Antibody Fv against restriction endonuclease subunit S: substitution notes

The target is restriction endonuclease subunit S from Lactobacillales, possibly one domain of it: MNSSVSSYYEKSGKMAHKIDVPHDDLPANWKWSRLSQLGILIRGSGIKKNETTAEGIGCVRYGELYTTYDYFFTSTKSFTTRKVAEKSKEIATSDILMTLTGENKEDIGKATVYLGEEKIVMGGDLTKLTGHNMNPVFLSLLLNSPQIISQKSSVATGNIIVHISNDKLGKMLVPVPPLPEQAKIVTQVEGLNLQISQLPE
The starting binder is an antibody Fv, with VH and VL each numbered sequentially from its first residue: VH: DVQLQQSGAELVRPGASVKLSCKASGYSIIVYFMHWVKQTPVHGLEWIGAINIYSGKTAYSQKFKGKATKTADKSSSTAYMELRSLTSEDSAVYYCTISFGWYQPLLYWGQGTLVTVSS VL: DIVMTQSPKSMSMSVGERVTLSCKASENVGNKLSWYQQKPEQSPKLLIYGASNRNTGVPDRFTGSGSATDFTLTLSSVQAEDLADYYCGQNAKYPLTFGAGTKLELK

The predicted pose of the binder on its target:
């Protein structure tokens, strides 16, 4: 059985982050699954810009997934007060975050994974996929793959402000390899990222 | 092709300490957790604790706090567990095993290290 | 701590028979349930994770099912190489806990 990490990687900046997923025929022991079967999608609660602080409890606001974090992060750019955090949803290590709001259909539902260990909280217009049994880096890469981006774009709504719901995200069909294959794919992507960062521009 | 290589069997006296090692190869260091599991005929499989190799953060079973200390050397991808104040009840096979996150399956297992505590 | 209860404790079989092993959790563990196989003088090997997902290389005669508190491992047609101890383990809450095991023996 072959890994389906296809050879196509986009050279943009210092990070390669594309993976190709199988189209119709899955390798042995791979399964199609709905995202809602892999874990639990929980929507965040609003954290307004004026509720952020220079220090305190780390928090993630949805715009930061577009501007600040790539496919993973270990610490937050934004912080909030304890009082605001108590009304917000917690993000655990290995939780996958996706945006529910954006400005175009090409990047709606952008995914990243929290790999830090500190207690942090999430703002509104975000969802988390928690309680999954997947390699968390693989899942983040998978959810940003072209096939999955196409599924998100096809069901997103709105003109000037684009939205996607937990229900629509949960219905997405994703290919799930066995855990060893997930780890192999991550290792290959990390190796390519190192090689790309060493290329002259 | 992840492999876990554990240190060799130990024969030790009561009251002594022992330090077990587990070296991992064949995968990315960013996301993995080394767990330690004790096996005896009487109690079966017992989880001792885990360490995030990258961050150094640990979790322990309450039963093993004070008995076991976990450390890691991420440059060599090696996890260590020191057992102290050994008694005959510490005689067991000790496994290291890997998961890719807190609260995730134990995917790869080492070959086990037999510890025998005898006077 | 979540107590994992396995039954039966042991079972004697003929090759080709269908086998069902039971594992019950004292609290809801969702689908955070794994099955491990241990042959004599070997380390445990992960067979099933997430209640129903087969690990790489696990034959399709092994099927995991169940959720919440009640789980089963079914072997549709036992082979000689399947004779081993089988453990369930939960990974929903720390400490991680395991059942006492079920021994499969040849009749």

All structures and binding effects described here are computed from models, and none has been tested at the bench.

Round 1 combines VH Y27F with VH S55G. The pair is computed to be unfavorable, so the starting design stays the baseline. Y27, in CDR-H1, only grazes helix residue T187 of the target, and S55, in CDR-H2, only grazes loop residue E117. The model does not settle the variant at the site with any confidence, so it offers no new contacts to compare. Such slight contacts do not explain the drop, and the two substitutions are not separated.

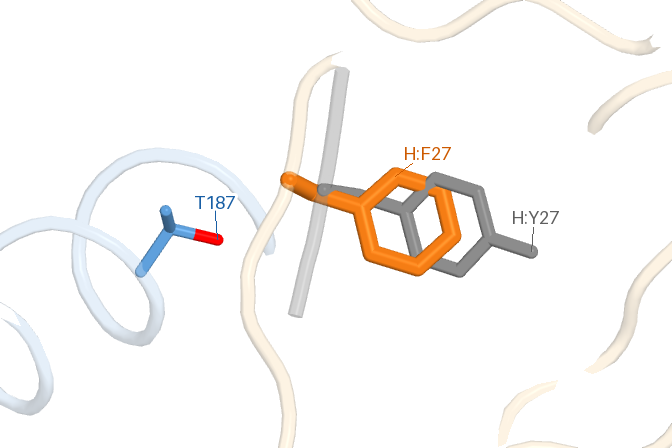
Close-up of VH Y27F near target T187, with the old side chain in gray, the new one in orange and the target in blue. Only one of the repeated predictions is pictured each time, with dashes for its possible hydrogen bonds; the text goes by what most predictions agree on, which may be fewer bonds.

Round 2 joins VH V31L, VH K57T and VL K32R. Together they underperform the baseline by a wide margin in silico and are dropped. In the baseline, V31 (CDR-H1) packs against target L115, while K57 (CDR-H2) packs on E117 and its side chain bonds to that residue's backbone. VL K32 (CDR-L1) reaches the backbone of G131 and H132 in a target loop. No reliable placement emerges for the variant. Losing the positive charge of K57 beside acidic E117 may contribute, but the round cannot say which substitution matters most.

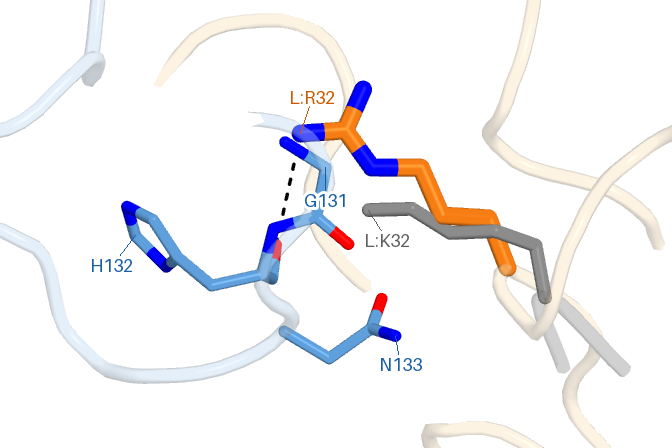
Close-up of VL K32R with target residues G131, H132 and N133.

Round 3 is a single substitution, VH F100Y. It is computed to be strongly unfavorable, and the baseline is unchanged. F100 sits in CDR-H3 and packs on target N135 and A183, a loop residue and a helix residue. With tyrosine the model loses its confident placement. The ring is kept and only a hydroxyl is added, so a likely reason is that this pocket tolerates a polar group poorly.

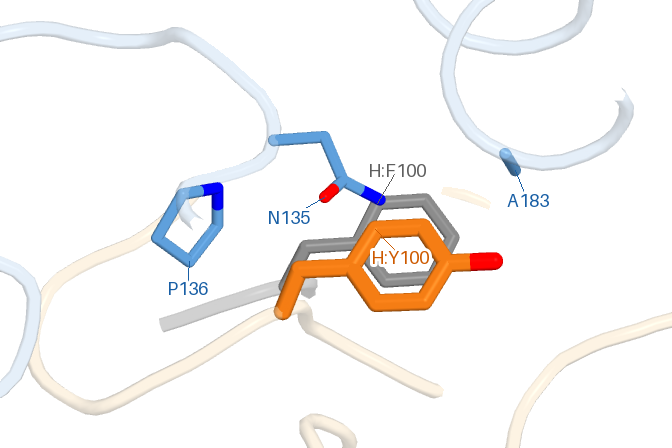
Close-up of VH F100Y with target residues N135, P136 and A183.

Round 4 brings together VH V31L, VH F100G and VL K32Q. The set falls far behind the baseline in silico and is not kept. Glycine has no side chain to replace the F100 contacts with N135 and A183, and glutamine lacks the charge of K32. The variant again has no trustworthy pose. Loss of the aromatic ring is a plausible contributor, though the shared result cannot be assigned to it.

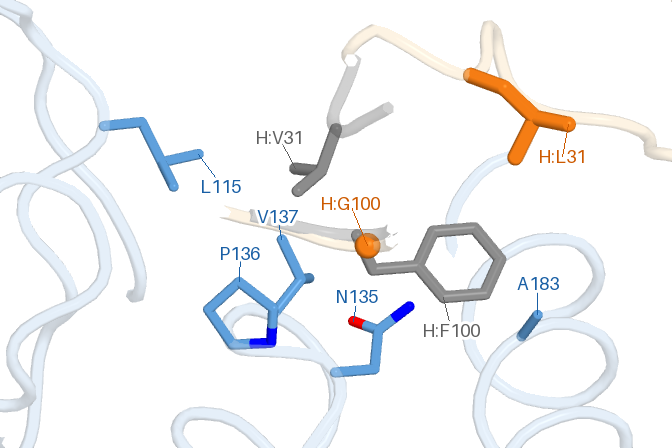
Close-up of VH F100G and V31L, laid onto the earlier design's pose, with target residues L115, N135, P136, V137 and A183.

Round 5 tries VH W102Y, which is computed to be unfavorable; the baseline stands. W102, in CDR-H3, packs on target T93 and E117 and also hydrogen-bonds to E117. Tyrosine is aromatic and can hydrogen-bond too, but it is smaller. The reduced surface may be what costs the design its confident placement.

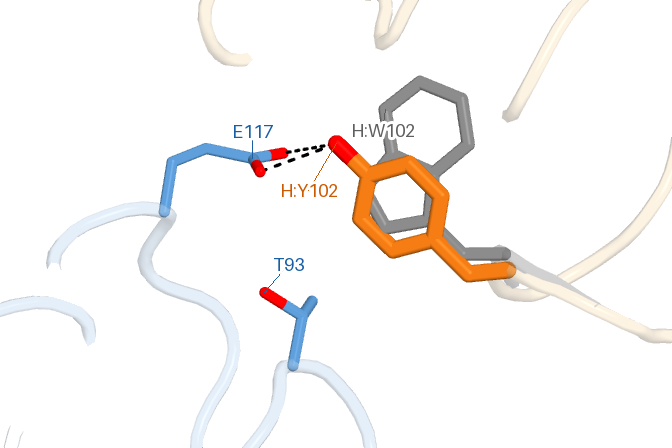
Close-up of VH W102Y with target residues T93 and E117.

Round 6 places arginine at a VL framework position, Y49R. It underperforms heavily in silico, and the baseline remains. Y49 packs on target L179, at the start of a helix, and its side chain bonds to that residue's backbone. The arginine variant has no dependable pose. Exchanging an aromatic ring for a flexible charged chain probably suits apolar L179 badly.

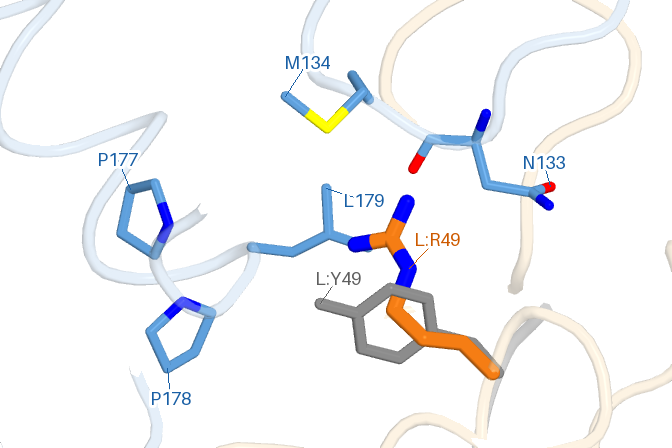
Close-up of VL Y49R, laid onto the earlier design's pose, with target residues N133, M134, P177, P178 and L179.

Round 7 tests VL S52R in CDR-L2. It is computed to be far less favorable than the baseline and is set aside. S52 makes only slight contact with K31, on a target strand, and the variant is not placed confidently. Arginine brings a second positive charge close to K31, so repulsion is a reasonable guess.

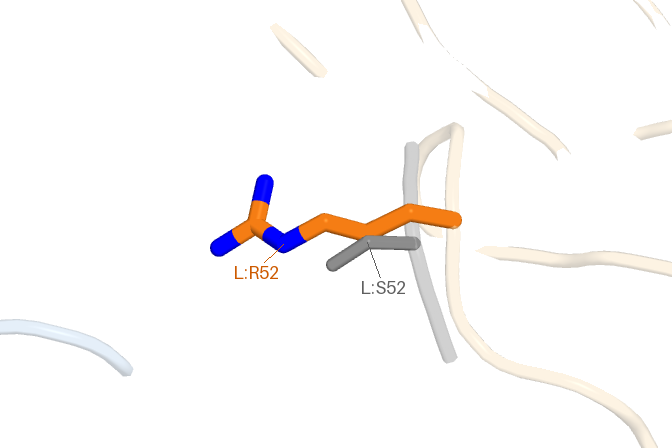
Close-up of VL S52R, with no target residue close enough to be drawn.

Round 8 combines VH N52K, VL K32N and VL N55S. The trio outperforms in silico and becomes the baseline. In CDR-H2, N52 hydrogen-bonds to target E117; K52 forms a salt bridge with it and also reaches the backbone of L115. In CDR-L1, N32 gives up the bonds to the G131 and H132 backbone and bonds to N133 instead. In CDR-L2, S55 makes a backbone bond to loop residue N29, where N55 only grazed P180. Some contacts disappear, including those of VH S28 with T187 and I30 with E190. Better polar matching may help, but this round does not show which substitution supplies the gain.

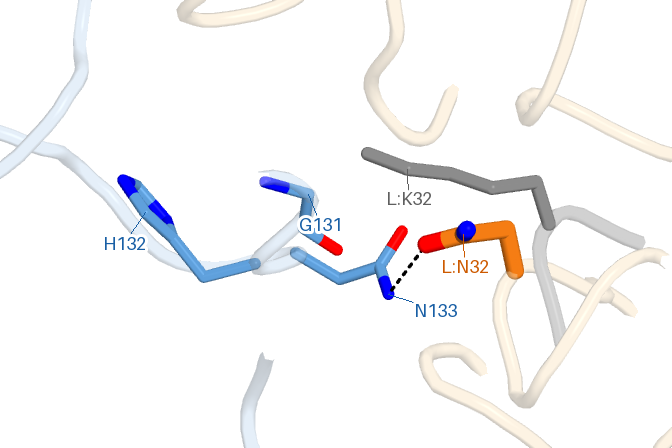
Close-up of VL K32N with target residues G131, H132 and N133.

Round 9 changes one CDR-L2 residue, VL N53Y. It is computed to be much more favorable, and it is carried forward as the baseline. N53 packs on and bonds to target K31. Y53 still packs on K31 but also covers S33, L38 and V176, and it hydrogen-bonds to S33. A broad aromatic side chain that can also make a polar contact appears to suit this mixed surface of strands and helix.

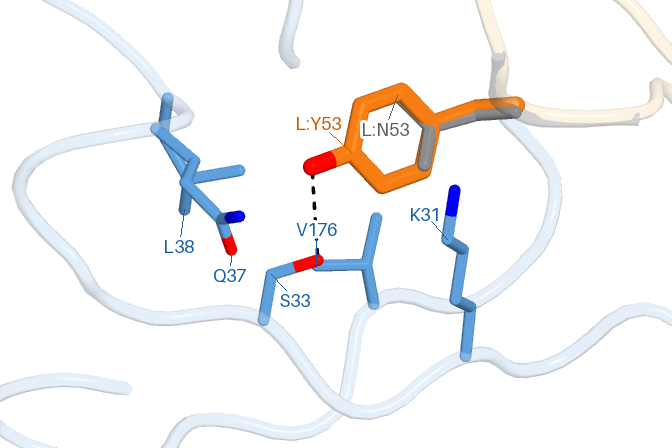
Close-up of VL N53Y with target residues K31, S33, Q37, L38 and V176.

Round 10 takes VH F33Y, VL Y53F and VL S55T together. The result is level with the baseline, which stays. Y33, in CDR-H1, gains a hydrogen bond to target E117, while F53 keeps the packing of Y53 but loses its bond to S33. T55 retains the backbone bond to N29. The polar gain and loss may offset each other, though the combination cannot prove it.

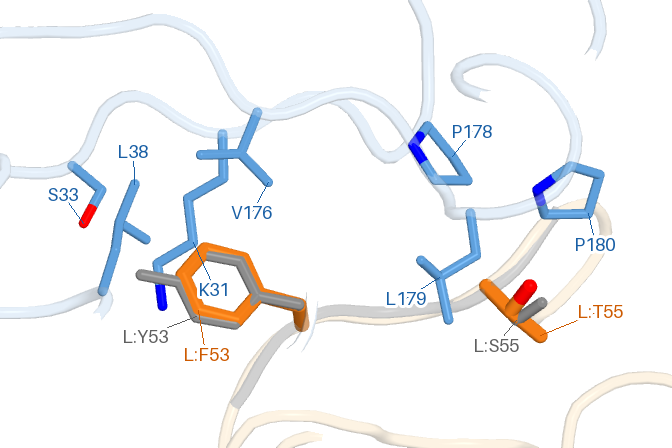
Close-up of VL Y53F and S55T with target residues K31, S33, L38, V176, P178, L179 and P180.

Round 11 is VH S55K, in CDR-H2. It is computed to be neutral, and the baseline does not change. Neither S55 nor K55 holds a steady contact with the target. Neighboring K57 does gain a salt bridge with E117, but this brings no predicted improvement. A side chain that stays clear of the target would be expected to matter little.

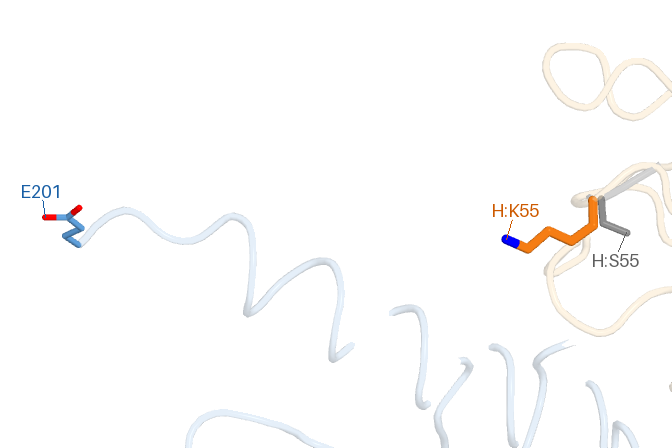
Close-up of VH S55K with target residue E201.

Round 12 pairs VH I29S with VH Y54R. The pair is computed to be favorable and becomes the baseline. In CDR-H1, I29 has no steady contact, whereas S29 lies close to helix residues V186 and E190 of the target. R54, in CDR-H2, remains without a steady contact. Elsewhere, VH I30 now packs on L115, VH V31 on P136 and VL Y49 on M134, while Y49 loses a bond to Q182. A small polar residue may suit the edge of the helix near E190 better than isoleucine, but Y54R is not tested separately.

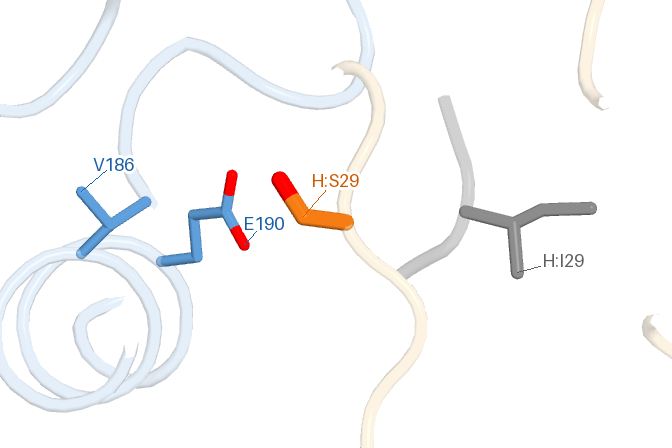
Close-up of VH I29S with target residues V186 and E190.

Round 13 returns a CDR-L2 position to asparagine with VL S55N. It performs about as well as the baseline in silico, so the baseline is kept. Both residues make the same backbone bond to target N29, which may be why the side chain matters little. VL Y49 does lose its packing on M134 and its bond to the L179 backbone, without a clear predicted cost.

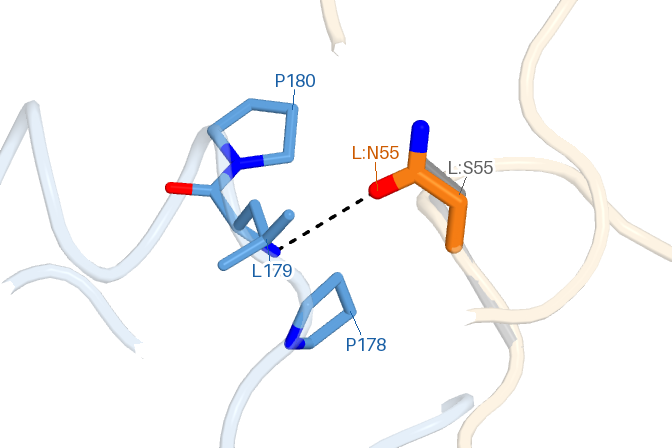
Close-up of VL S55N with target residues P178, L179 and P180.

Round 14 revisits CDR-H3 with VH F100W. It is computed to be unfavorable, and the baseline holds. F100 now packs on target N135, L179 and A183; W100 keeps N135 and A183 but loses L179. The larger ring system probably fits this space less well.

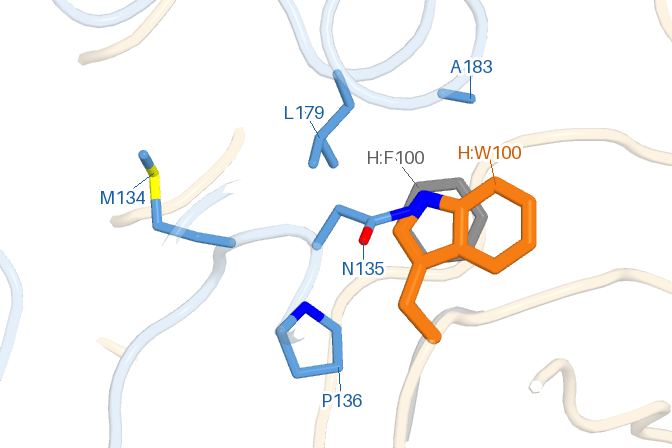
Close-up of VH F100W with target residues M134, N135, P136, L179 and A183.

Round 15 restores asparagine in CDR-H2 with VH K52N. It outperforms the baseline in silico and replaces it. K52 has a salt bridge with and packing on target E117, plus a bond to the L115 backbone. N52 keeps only a hydrogen bond to E117. The contact list alone would suggest the opposite result, so it does not explain this one.

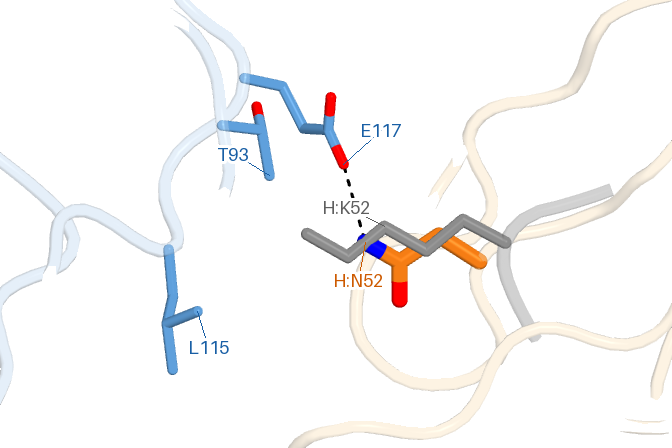
Close-up of VH K52N with target residues T93, L115 and E117.

Round 16 combines VH S29V and VH N52Y. The pair is computed to be unfavorable and is not carried forward. The side chain of S29 bonds to target E190, while V29 does so only through its backbone. Y52 packs on T93 and E117 and reaches the L115 backbone, but VH V31 loses V137 and VH W102 loses T93. The new contacts may come at the expense of their neighbors; the two substitutions remain unseparated.

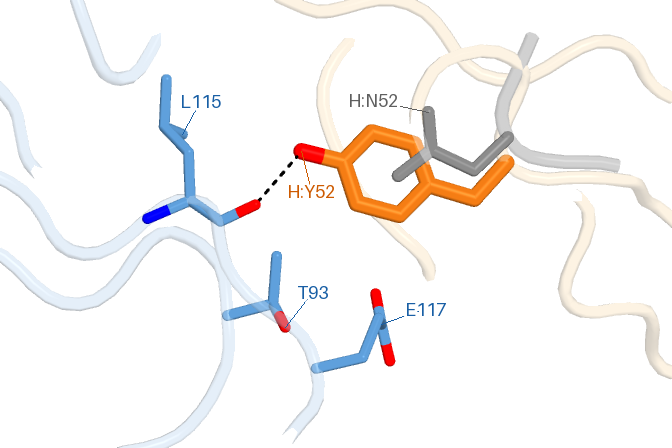
Close-up of VH N52Y with target residues T93, L115 and E117.

Round 17 applies VH S28T, VH I30L and VH P105F. The trio falls far short of the baseline in silico and is rejected. S28 only brushes target T187 and E190, but I30 packs on F72, L115 and V137, and P105 packs on N133 and L179. The model finds no confident placement. Extra bulk at P105 may be a problem, though any of the three could be responsible.

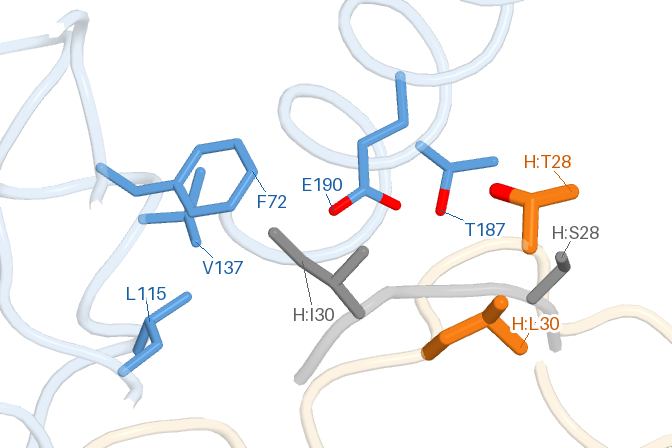
Close-up of VH I30L and S28T, laid onto the earlier design's pose, with target residues F72, L115, V137, T187 and E190.

The overall best is the round 15 design, computed to be far more favorable than the start. It carries VH I29S/Y54R and VL K32N/N53Y/N55S, with VH N52 as in the original: VH: DVQLQQSGAELVRPGASVKLSCKASGYSSIVYFMHWVKQTPVHGLEWIGAINIRSGKTAYSQKFKGKATKTADKSSSTAYMELRSLTSEDSAVYYCTISFGWYQPLLYWGQGTLVTVSS VL: DIVMTQSPKSMSMSVGERVTLSCKASENVGNNLSWYQQKPEQSPKLLIYGASYRSTGVPDRFTGSGSATDFTLTLSSVQAEDLADYYCGQNAKYPLTFGAGTKLELK

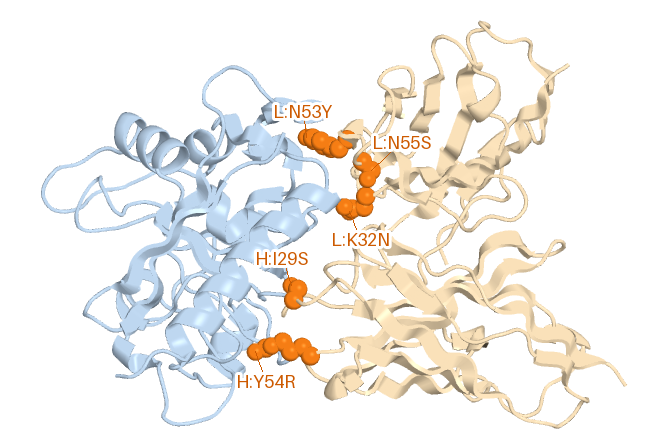
The whole final complex, with the target in pale blue, the binder in pale orange and the side chains that differ from the start as orange spheres.

Overall, the predictions favor a binder that fills the target's apolar patches with well-sized side chains and meets its polar loops with modest hydrogen-bonding ones. VH F100 is the clearest case: tyrosine and tryptophan both lose when tested alone, so phenylalanine is the safest choice against N135, L179 and A183. VH W102 should stay large and aromatic beside T93 and E117, and VL Y49 should not become arginine near L179. VL Y53 gives the largest single predicted gain, by covering K31, S33, L38 and V176. Phenylalanine there may also serve, but it was tried only in company.

Near E117, VH N52 is favored over lysine in the later design, so a salt bridge is no guarantee of improvement. VL N32 suits the G131 to N133 loop in the best design, although its own contribution is not isolated. The same doubt applies to VH S29 near E190. VL S55 and N55 look interchangeable, since the bond to N29 comes from the backbone. What the predictions disfavor most clearly is added positive charge at VL S52, close to K31. Changes at VH V31, I30 and P105 also call for caution, because every set containing them does badly, but none of these positions has been tested alone.